A protein surface that mixes exposed nonpolar side chains with charged and polar ones sets a binder two tasks. It must cover the nonpolar groups closely enough to displace water, and it must leave each polar group either solvated or paired. The site considered here, on a DUF1858 domain-containing protein from Carnobacteriaceae, is such a surface: largely helical, with leucine, valine and methionine lying near arginine, lysine and glutamine.

The target sequence is: MKKINLNETVYQLIQQYPELKNILVHMGFTPLQNDHLLNSVGRMMPLKKGAEQIGLDIPELIAKLEGQGFTIEENA

The binder is a 116-residue nanobody that begins as: EVQLVESGGGLVQPGRSLTLSCAASGFAFRKFIMGWYRQAPGKQRELVAAIEDDTTLYADSVKGRFTISRDNAKNSIYLQMNSLRPEDTALYYCAATDWKYGIVYWGQGTQVTVSS

Predicted complex (target, then binder):
């Protein structure tokens, strides 16, 4: 079971699921291509907040991740 | 012209304190994630501390000893470094990051040397 909490950082999530980096980049998360950004500010950037800042539609993001086999949570 | 100018570095004995400052200009300071990074000889540059609005992040190696702060009126960030150790010896860089566009600006660095 591959679980994603939307409030976990992009760094933590990509450490847990390395394939998630390319999946998110293809959805429009292009800052994640820059390893410096991921390994620095990405350590404080929750997935949901980061997606909102780049203008991604959150319901659409969730649907696409679920289609990749992830179960999506949003617990504090 | 974008500028990030670090100051406050120096030679200090273990256990002492230093305050680093970074003055920023030429960009919309409030919109950027501000941070301090360091690079020791022979090592990769690493994040020390970052601040976005009220949210802060610290490297585990400095947690409890270093404090980042931000003064939006002065377009500046600060790093209070307490209980300095020889391992903190490094060139310390100020950086500004706009996550949305993948923009990173770097300062030139200020040297901190902790030695007897």
């Amino acid at each position: 079971m591959k679980k994603i909490n939307l409030n976990e950082t992009v760094y933590q999530l990509i450490q847990q699921y390395p394939e998630l980096k390319n999946i998110l980049v293809h959805m429009g998360f292009t800052p994640l291509q820059n390893d410096h950004l991921l390994n620095s500010v990405g350590r404080m950037m929750p997935l949901k907040k980061g997606a909102e800042q780049i203008g991604l539609d959150i319901p659409e993001l969730i649907a696409k991740l679920e289609g990749q086999g992830f179960t999506i949570e949003e617990n504090a | 012209e974008v500028q990030l100018v670090e100051s406050g570095g120096g030679l200090v004995q273990p256990g002492r304190s230093l305050t680093l400052s970074c003055a920023a200009s030429g960009f919309a300071f409030r919109k950027f994630i501000m941070g301090w990074y360091r690079q020791a000889p022979g090592k990769q540059r690493e994040l020390v501390a970052a601040i976005e609005d009220d949210t802060t992040l610290y490297a585990d190696s400095v947690k409890g000893r270093f404090t980042i702060s931000r003064d939006n009126a002065k377009n500046s960030i600060y790093l209070q470094m307490n209980s300095l150790r020889p391992e903190d010896t490094a060139l310390y860089y100020c950086a500004a990051t706009d996550w949305k566009y993948g923009i990173v600006y770097w300062g030139q660095g200020t040297q901190v040397t902790v030695s007897s």

Residues are numbered sequentially along each chain, without an antibody numbering scheme. None of these binders has been made or assayed, so all structures and effects on binding are predictions.

In the starting model, the binder's CDR3 loop lies against target L37, V41 and their surroundings, with CDR1 also reaching V41. CDR2 meets target R43, M44, K49 and Q53, and the framework rests on target H36 and S40. Each round alters the best design so far, called the template, and is judged against it.

Round 1 makes the change T56->N in CDR2, and predicted binding is about the same. The threonine only grazes target M44, and the asparagine has no lasting contact with the target. Exchanging one small polar side chain for another at the margin appears to cost little.

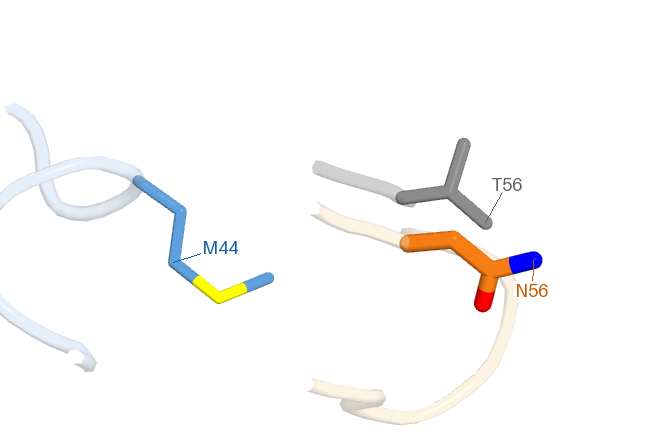
T56->N is shown near target M44, with the old side chain in gray, the new one in orange and the target in blue. Throughout, dashed lines are the polar contacts of just the one model drawn; a bond that most other predictions lack is treated as absent in the text.

Round 2 combines I51->L and E52->V in CDR2, a pair neither favored nor disfavored by the calculation. Binder position 51 gives up a faint contact with target M44. Binder E52 forms a salt bridge with target K49 and a hydrogen bond to target Q53, whereas valine lies against target M45 and K49. Elsewhere, binder W99 gains target I54 but loses G42, and binder T55 and L57 lose target M44 and R43, respectively. The new nonpolar contacts may roughly repay the losses, and the template stays as it is.

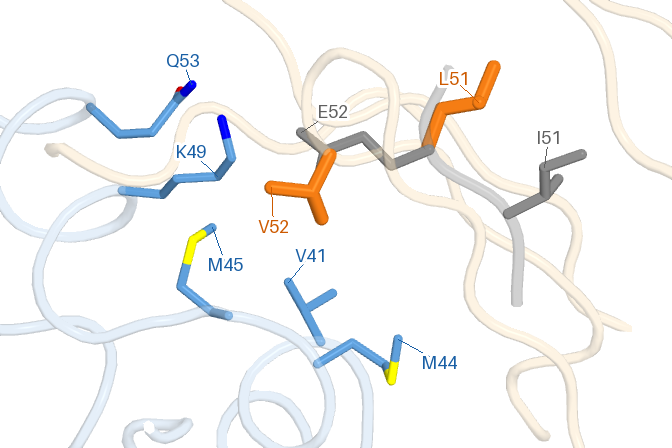
I51->L and E52->V appear with target V41, M44, M45, K49 and Q53.

In round 3, K100->R in CDR3 is expected to make little difference. The lysine lies along target Q53 and I54, while the arginine keeps only Q53. Both are long and positively charged, and neither finds a salt bridge, so the guanidinium group seems to have nothing extra to offer.

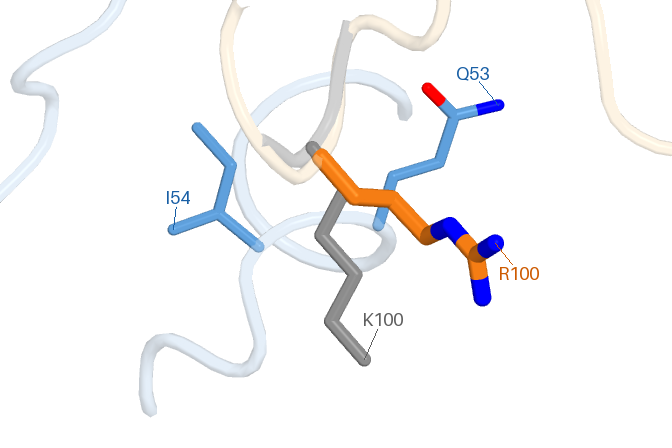
K100->R is drawn beside target Q53 and I54.

Round 4 introduces W99->I in CDR3, which is predicted to weaken binding. The tryptophan nestles among target V10, P31, L32, L37, V41, G42, M45 and G50, a nonpolar pocket whose glycines leave room for a broad ring. With isoleucine, the binder cannot be placed reliably on the target. Since isoleucine is also hydrophobic, the likely deficit is one of size and shape: a short branched chain cannot fill the space of a flat indole.

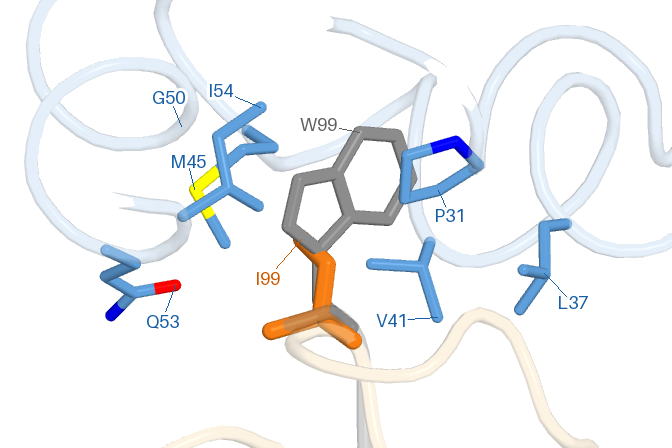
W99->I is shown among target P31, L37, V41, M45, G50, Q53 and I54.

Round 5 tries K100->Q, and predicted binding is essentially unchanged. Glutamine retains the lysine's contact with target I54 and lets go of Q53, the reverse of what arginine does. Taken together, the two changes suggest that binder position 100 does not depend on a positive charge.

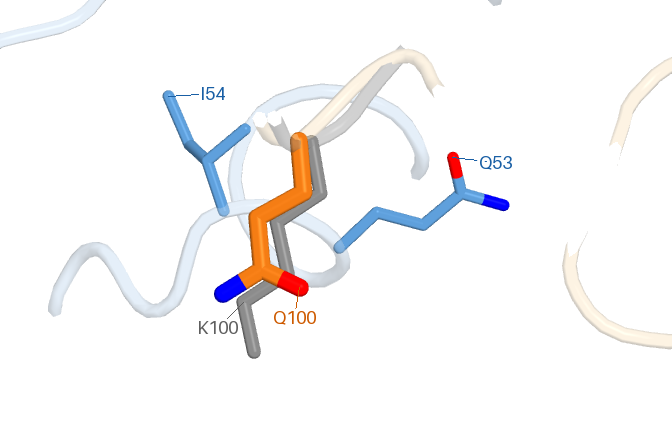
K100->Q appears next to target Q53 and I54.

Round 6 pairs T97->I with K100->R in CDR3, and the variant is predicted to bind about as well as the template. Isoleucine keeps the threonine's contact with target V41 and extends to target L37, while arginine again holds target Q53 without I54. A larger nonpolar side chain can thus add a contact without a discernible gain for the design.

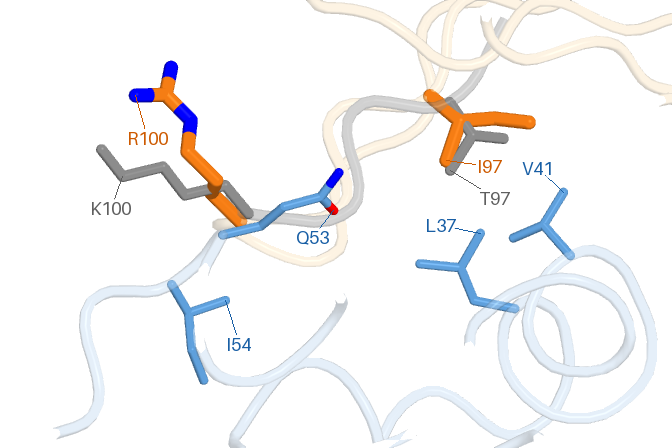
T97->I and K100->R are drawn with target L37, V41, Q53 and I54.

In round 7, T56->P and T97->I together are expected neither to help nor to hurt. Proline brushes target M44 as the threonine does, and isoleucine again adds target L37 to V41. The backbone of binder G102 gains a hydrogen bond to target N34, but binder T55 loses target M44, and binder W99 loses target L32 and G42. The interface seems to be rearranged with no net benefit.

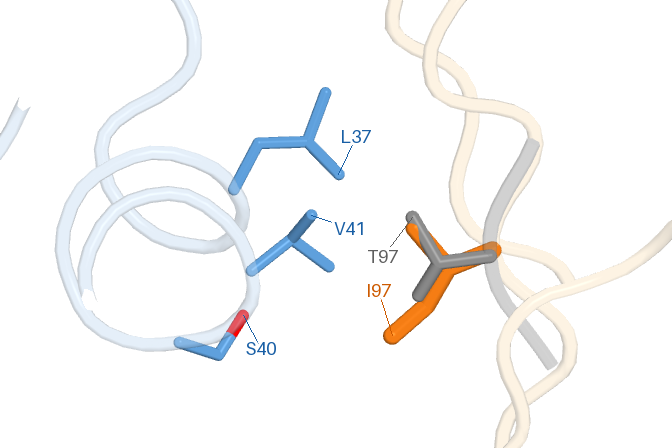
T97->I is shown with target L37, S40 and V41.

Round 8 makes I33->L in CDR1 and W99->Q in CDR3, and predicted binding is far weaker. In the template, binder I33 touches target V41, which also lines the tryptophan's pocket. The variant has no dependable bound arrangement from which to read new contacts. A polar amide is plausibly a poor substitute for a buried ring, although the leucine may share the blame.

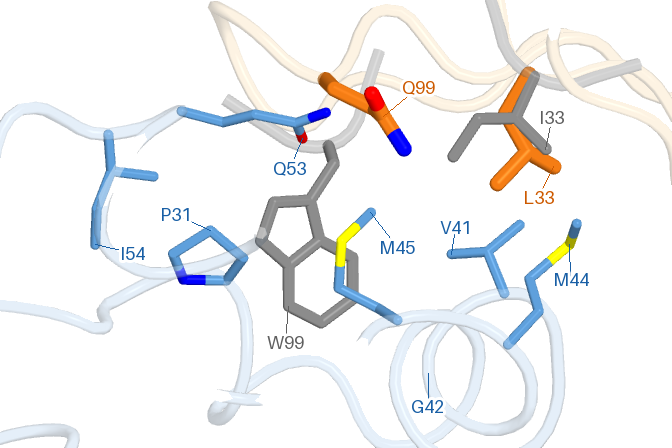
I33->L and W99->Q, laid onto the template's pose, appear with target P31, V41, G42, M44, M45, Q53 and I54.

Round 9 combines T56->D with W99->Y and is disfavored by the calculation. The position of the binder becomes uncertain, so neither the pocket contacts nor the light touch on target M44 can be followed. Tyrosine is aromatic, but it is smaller than tryptophan and would bring a hydroxyl into nonpolar surroundings. It is the likelier cause, given the earlier tolerance at binder position 56, though the new negative charge is not tested alone.

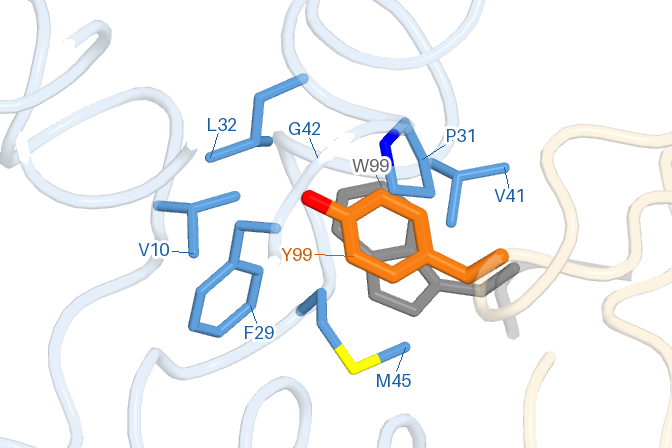
W99->Y is drawn among target V10, F29, P31, L32, V41, G42 and M45.

In round 10, A50->W in CDR2 is expected to hurt. The alanine just reaches target M44, and the tryptophan variant yields no trustworthy model of the complex. A marginal contact does not imply an empty cavity, and there is probably too little room here for so large a ring.

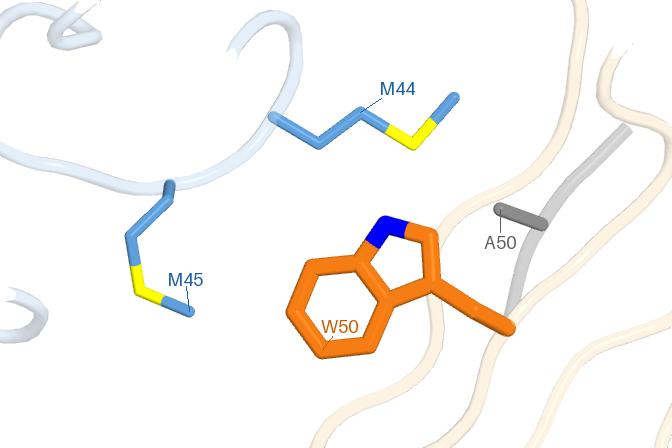
A50->W is shown beside target M44 and M45.

Round 11 joins A50->V to W99->E, and the variant is predicted to bind much worse. No reliable placement emerges to show valine near target M44 or glutamate in the pocket. Burying a carboxylate among nonpolar groups would strip it of water without supplying a partner, which could explain the size of the loss. The added bulk of valine may also contribute.

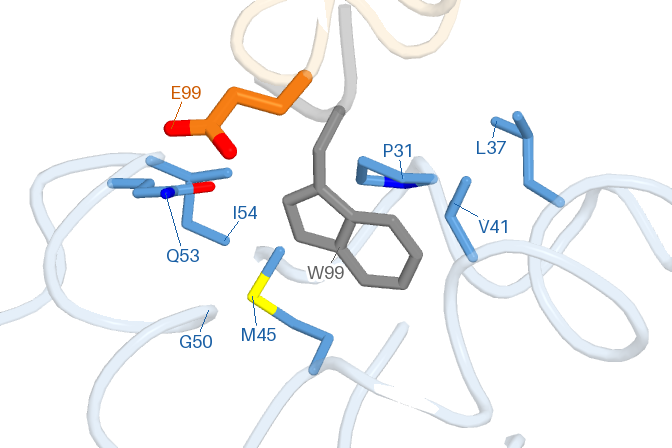
W99->E, superimposed on the template's pose, appears with target P31, L37, V41, M45, G50, Q53 and I54.

Round 12 introduces A50->K and I51->D, which are predicted to weaken binding greatly. Both original residues only skim target M44, and the variant cannot be positioned with confidence, so contacts do not explain the result. Two charges in place of nonpolar side chains may be costly to bury or may disturb the base of CDR2. The starting design is still the template.

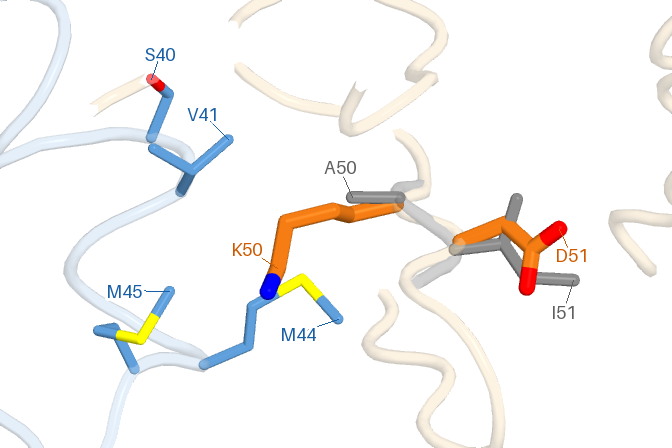
A50->K and I51->D are overlaid on the template's pose with target S40, V41, M44 and M45.

Round 13 makes V104->H in CDR3, and predicted binding is stronger. Valine rests against target L37, whereas histidine makes only glancing contact with target L37 and S40. These contacts do not account for the gain, although a polar ring may suit a partly exposed position near both a leucine and a serine. H104 enters the template.

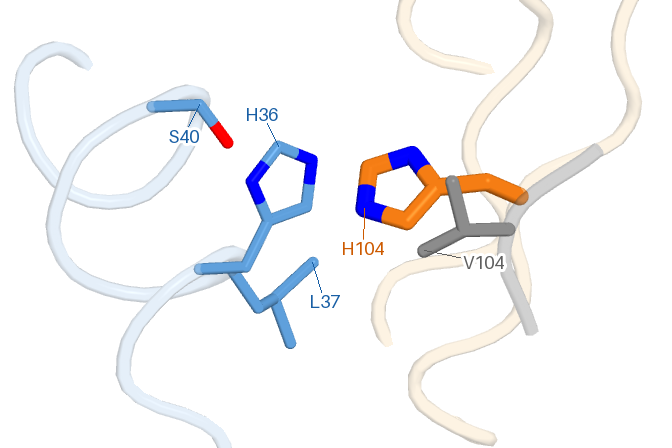
V104->H is drawn with target H36, L37 and S40.

In round 14, L57->F in CDR2 and T97->V in CDR3 are together expected to hurt. Phenylalanine covers target R43 and M44 as leucine does, valine keeps the threonine's contact with target V41, and binder H104 settles closer to target L37. Nothing in this pattern explains the loss. Valine resembles threonine in shape but lacks its hydroxyl; yet isoleucine lacks it too and is tolerated in rounds 6 and 7. Neither change can be singled out, and the pair is set aside.

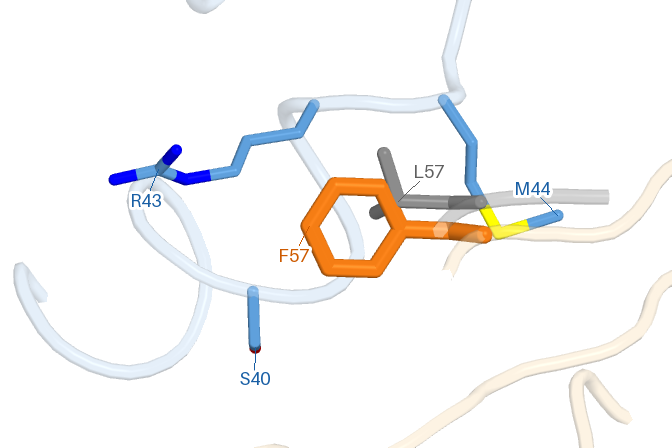
L57->F appears against target S40, R43 and M44.

Round 15 combines T55->L with L57->F, and the variant is predicted to bind better. Binder T55 touches only target M44, while the longer leucine also reaches target P46 and K49. Phenylalanine again lies on target R43 and M44. A proline ring and the methylene groups of a lysine both offer nonpolar surface, so the leucine's reach is a plausible source of the gain, though it is never tested alone. Both changes join H104 in the template.

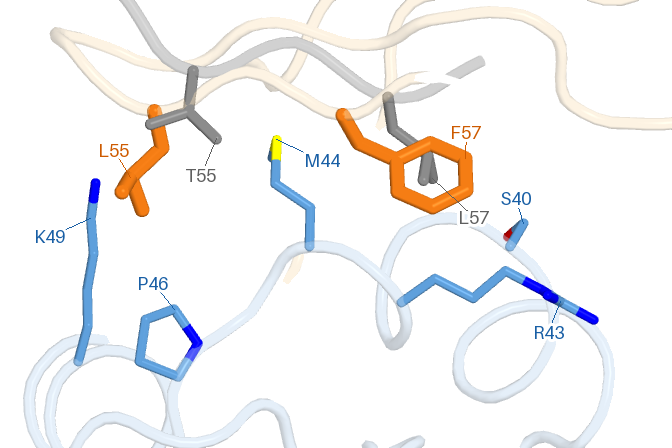
T55->L and L57->F are shown with target S40, R43, M44, P46 and K49.

Round 16 makes E52->L in CDR2 and G102->A in CDR3, a pair favored by the calculation. Leucine gives up the glutamate's salt bridge to target K49 and hydrogen bond to target Q53, and leans on target M45 instead. Alanine meets target N34, where glycine only brushes target L37. Binder I33 also gains target M45, while binder L55 loses target M44 and binder W99 loses target P31.

Exposed salt bridges compete with water and often contribute little, so covering a methionine may be a fair exchange. A similar exchange with valine in round 2 brings no net gain, however, and the benefit here could come from leucine's greater length, the alanine or the altered neighbors. Both changes are carried forward.

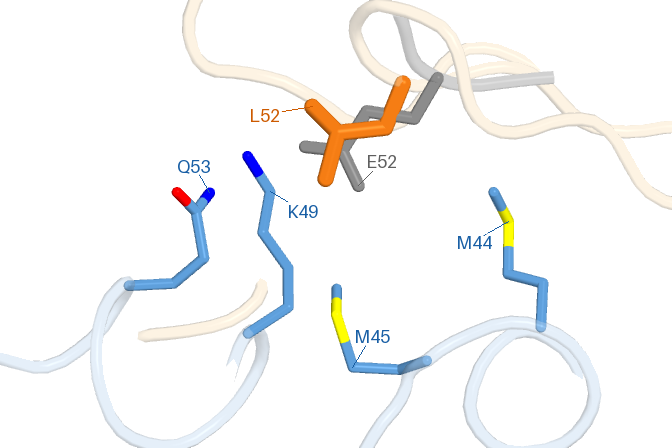
E52->L is drawn among target M44, M45, K49 and Q53.

Round 17 pairs K31->T in CDR1 with F57->V in CDR2, and predicted binding is weaker. Binder position 31 scarcely reaches target Q53 with either side chain. Valine keeps the phenylalanine's contact with target M44 but falls short of R43, and binder I33 loses target M45. Reduced coverage by the shorter side chain is a reasonable explanation, although removal of the lysine's charge may matter too. The template is retained.

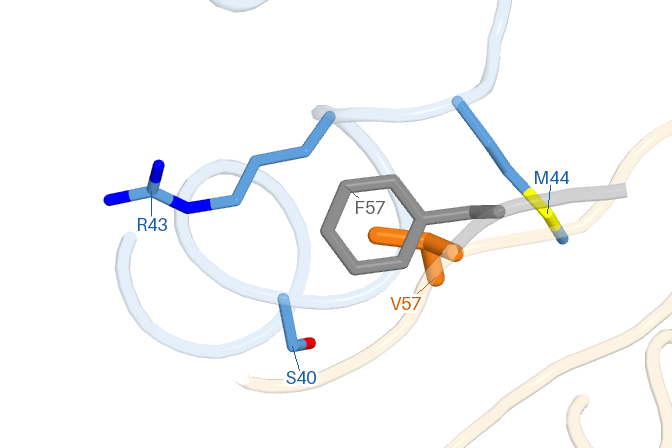
F57->V appears beside target S40, R43 and M44.

The best design overall is that of round 16, which carries E52->L, T55->L, L57->F, G102->A and V104->H. It is predicted to bind far better than the starting design, and its interface is modelled with confidence.

Its sequence is: EVQLVESGGGLVQPGRSLTLSCAASGFAFRKFIMGWYRQAPGKQRELVAAILDDLTFYADSVKGRFTISRDNAKNSIYLQMNSLRPEDTALYYCAATDWKYAIHYWGQGTQVTVSS

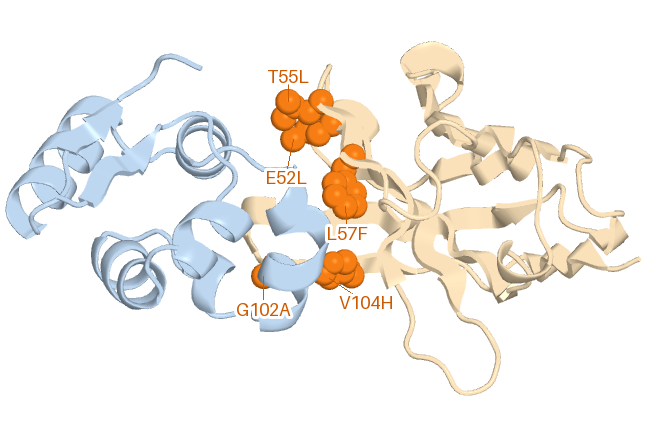
The whole final complex shows the target in pale blue and the binder in pale orange, with side chains that differ from the start as orange spheres.

Above all, the predictions favor tryptophan at binder position 99. In the final model it occupies the pocket around target F29, L32, L37, V41, G42 and M45 and forms a hydrogen bond to the backbone of target G50. They next favor a nonpolar CDR2 face with enough reach: binder L52 on target M45, L55 on target P46 and K49, and F57 across target R43 and M44, with a small A50 against target M44. The three larger residues are favored as parts of pairs, and F57 also occurs in a disfavored pair. Binder D53 supplies a salt bridge to target K49, so that charge still has a partner.

Around this core, binder I33 covers target V41, M44 and M45, and framework Y37 and L47 rest on target S40. The calculation favors histidine at binder position 104, which ends up against target H36 and L37, and accepts alanine at 102, beside target N34. Binder positions 56 and 100 tolerate some variation without predicted gain. The changes to avoid, as far as the predictions go, are replacing W99, putting a bulky residue at position 50 or charges at 50 and 51 together, and probably shortening position 57 until it no longer reaches target R43.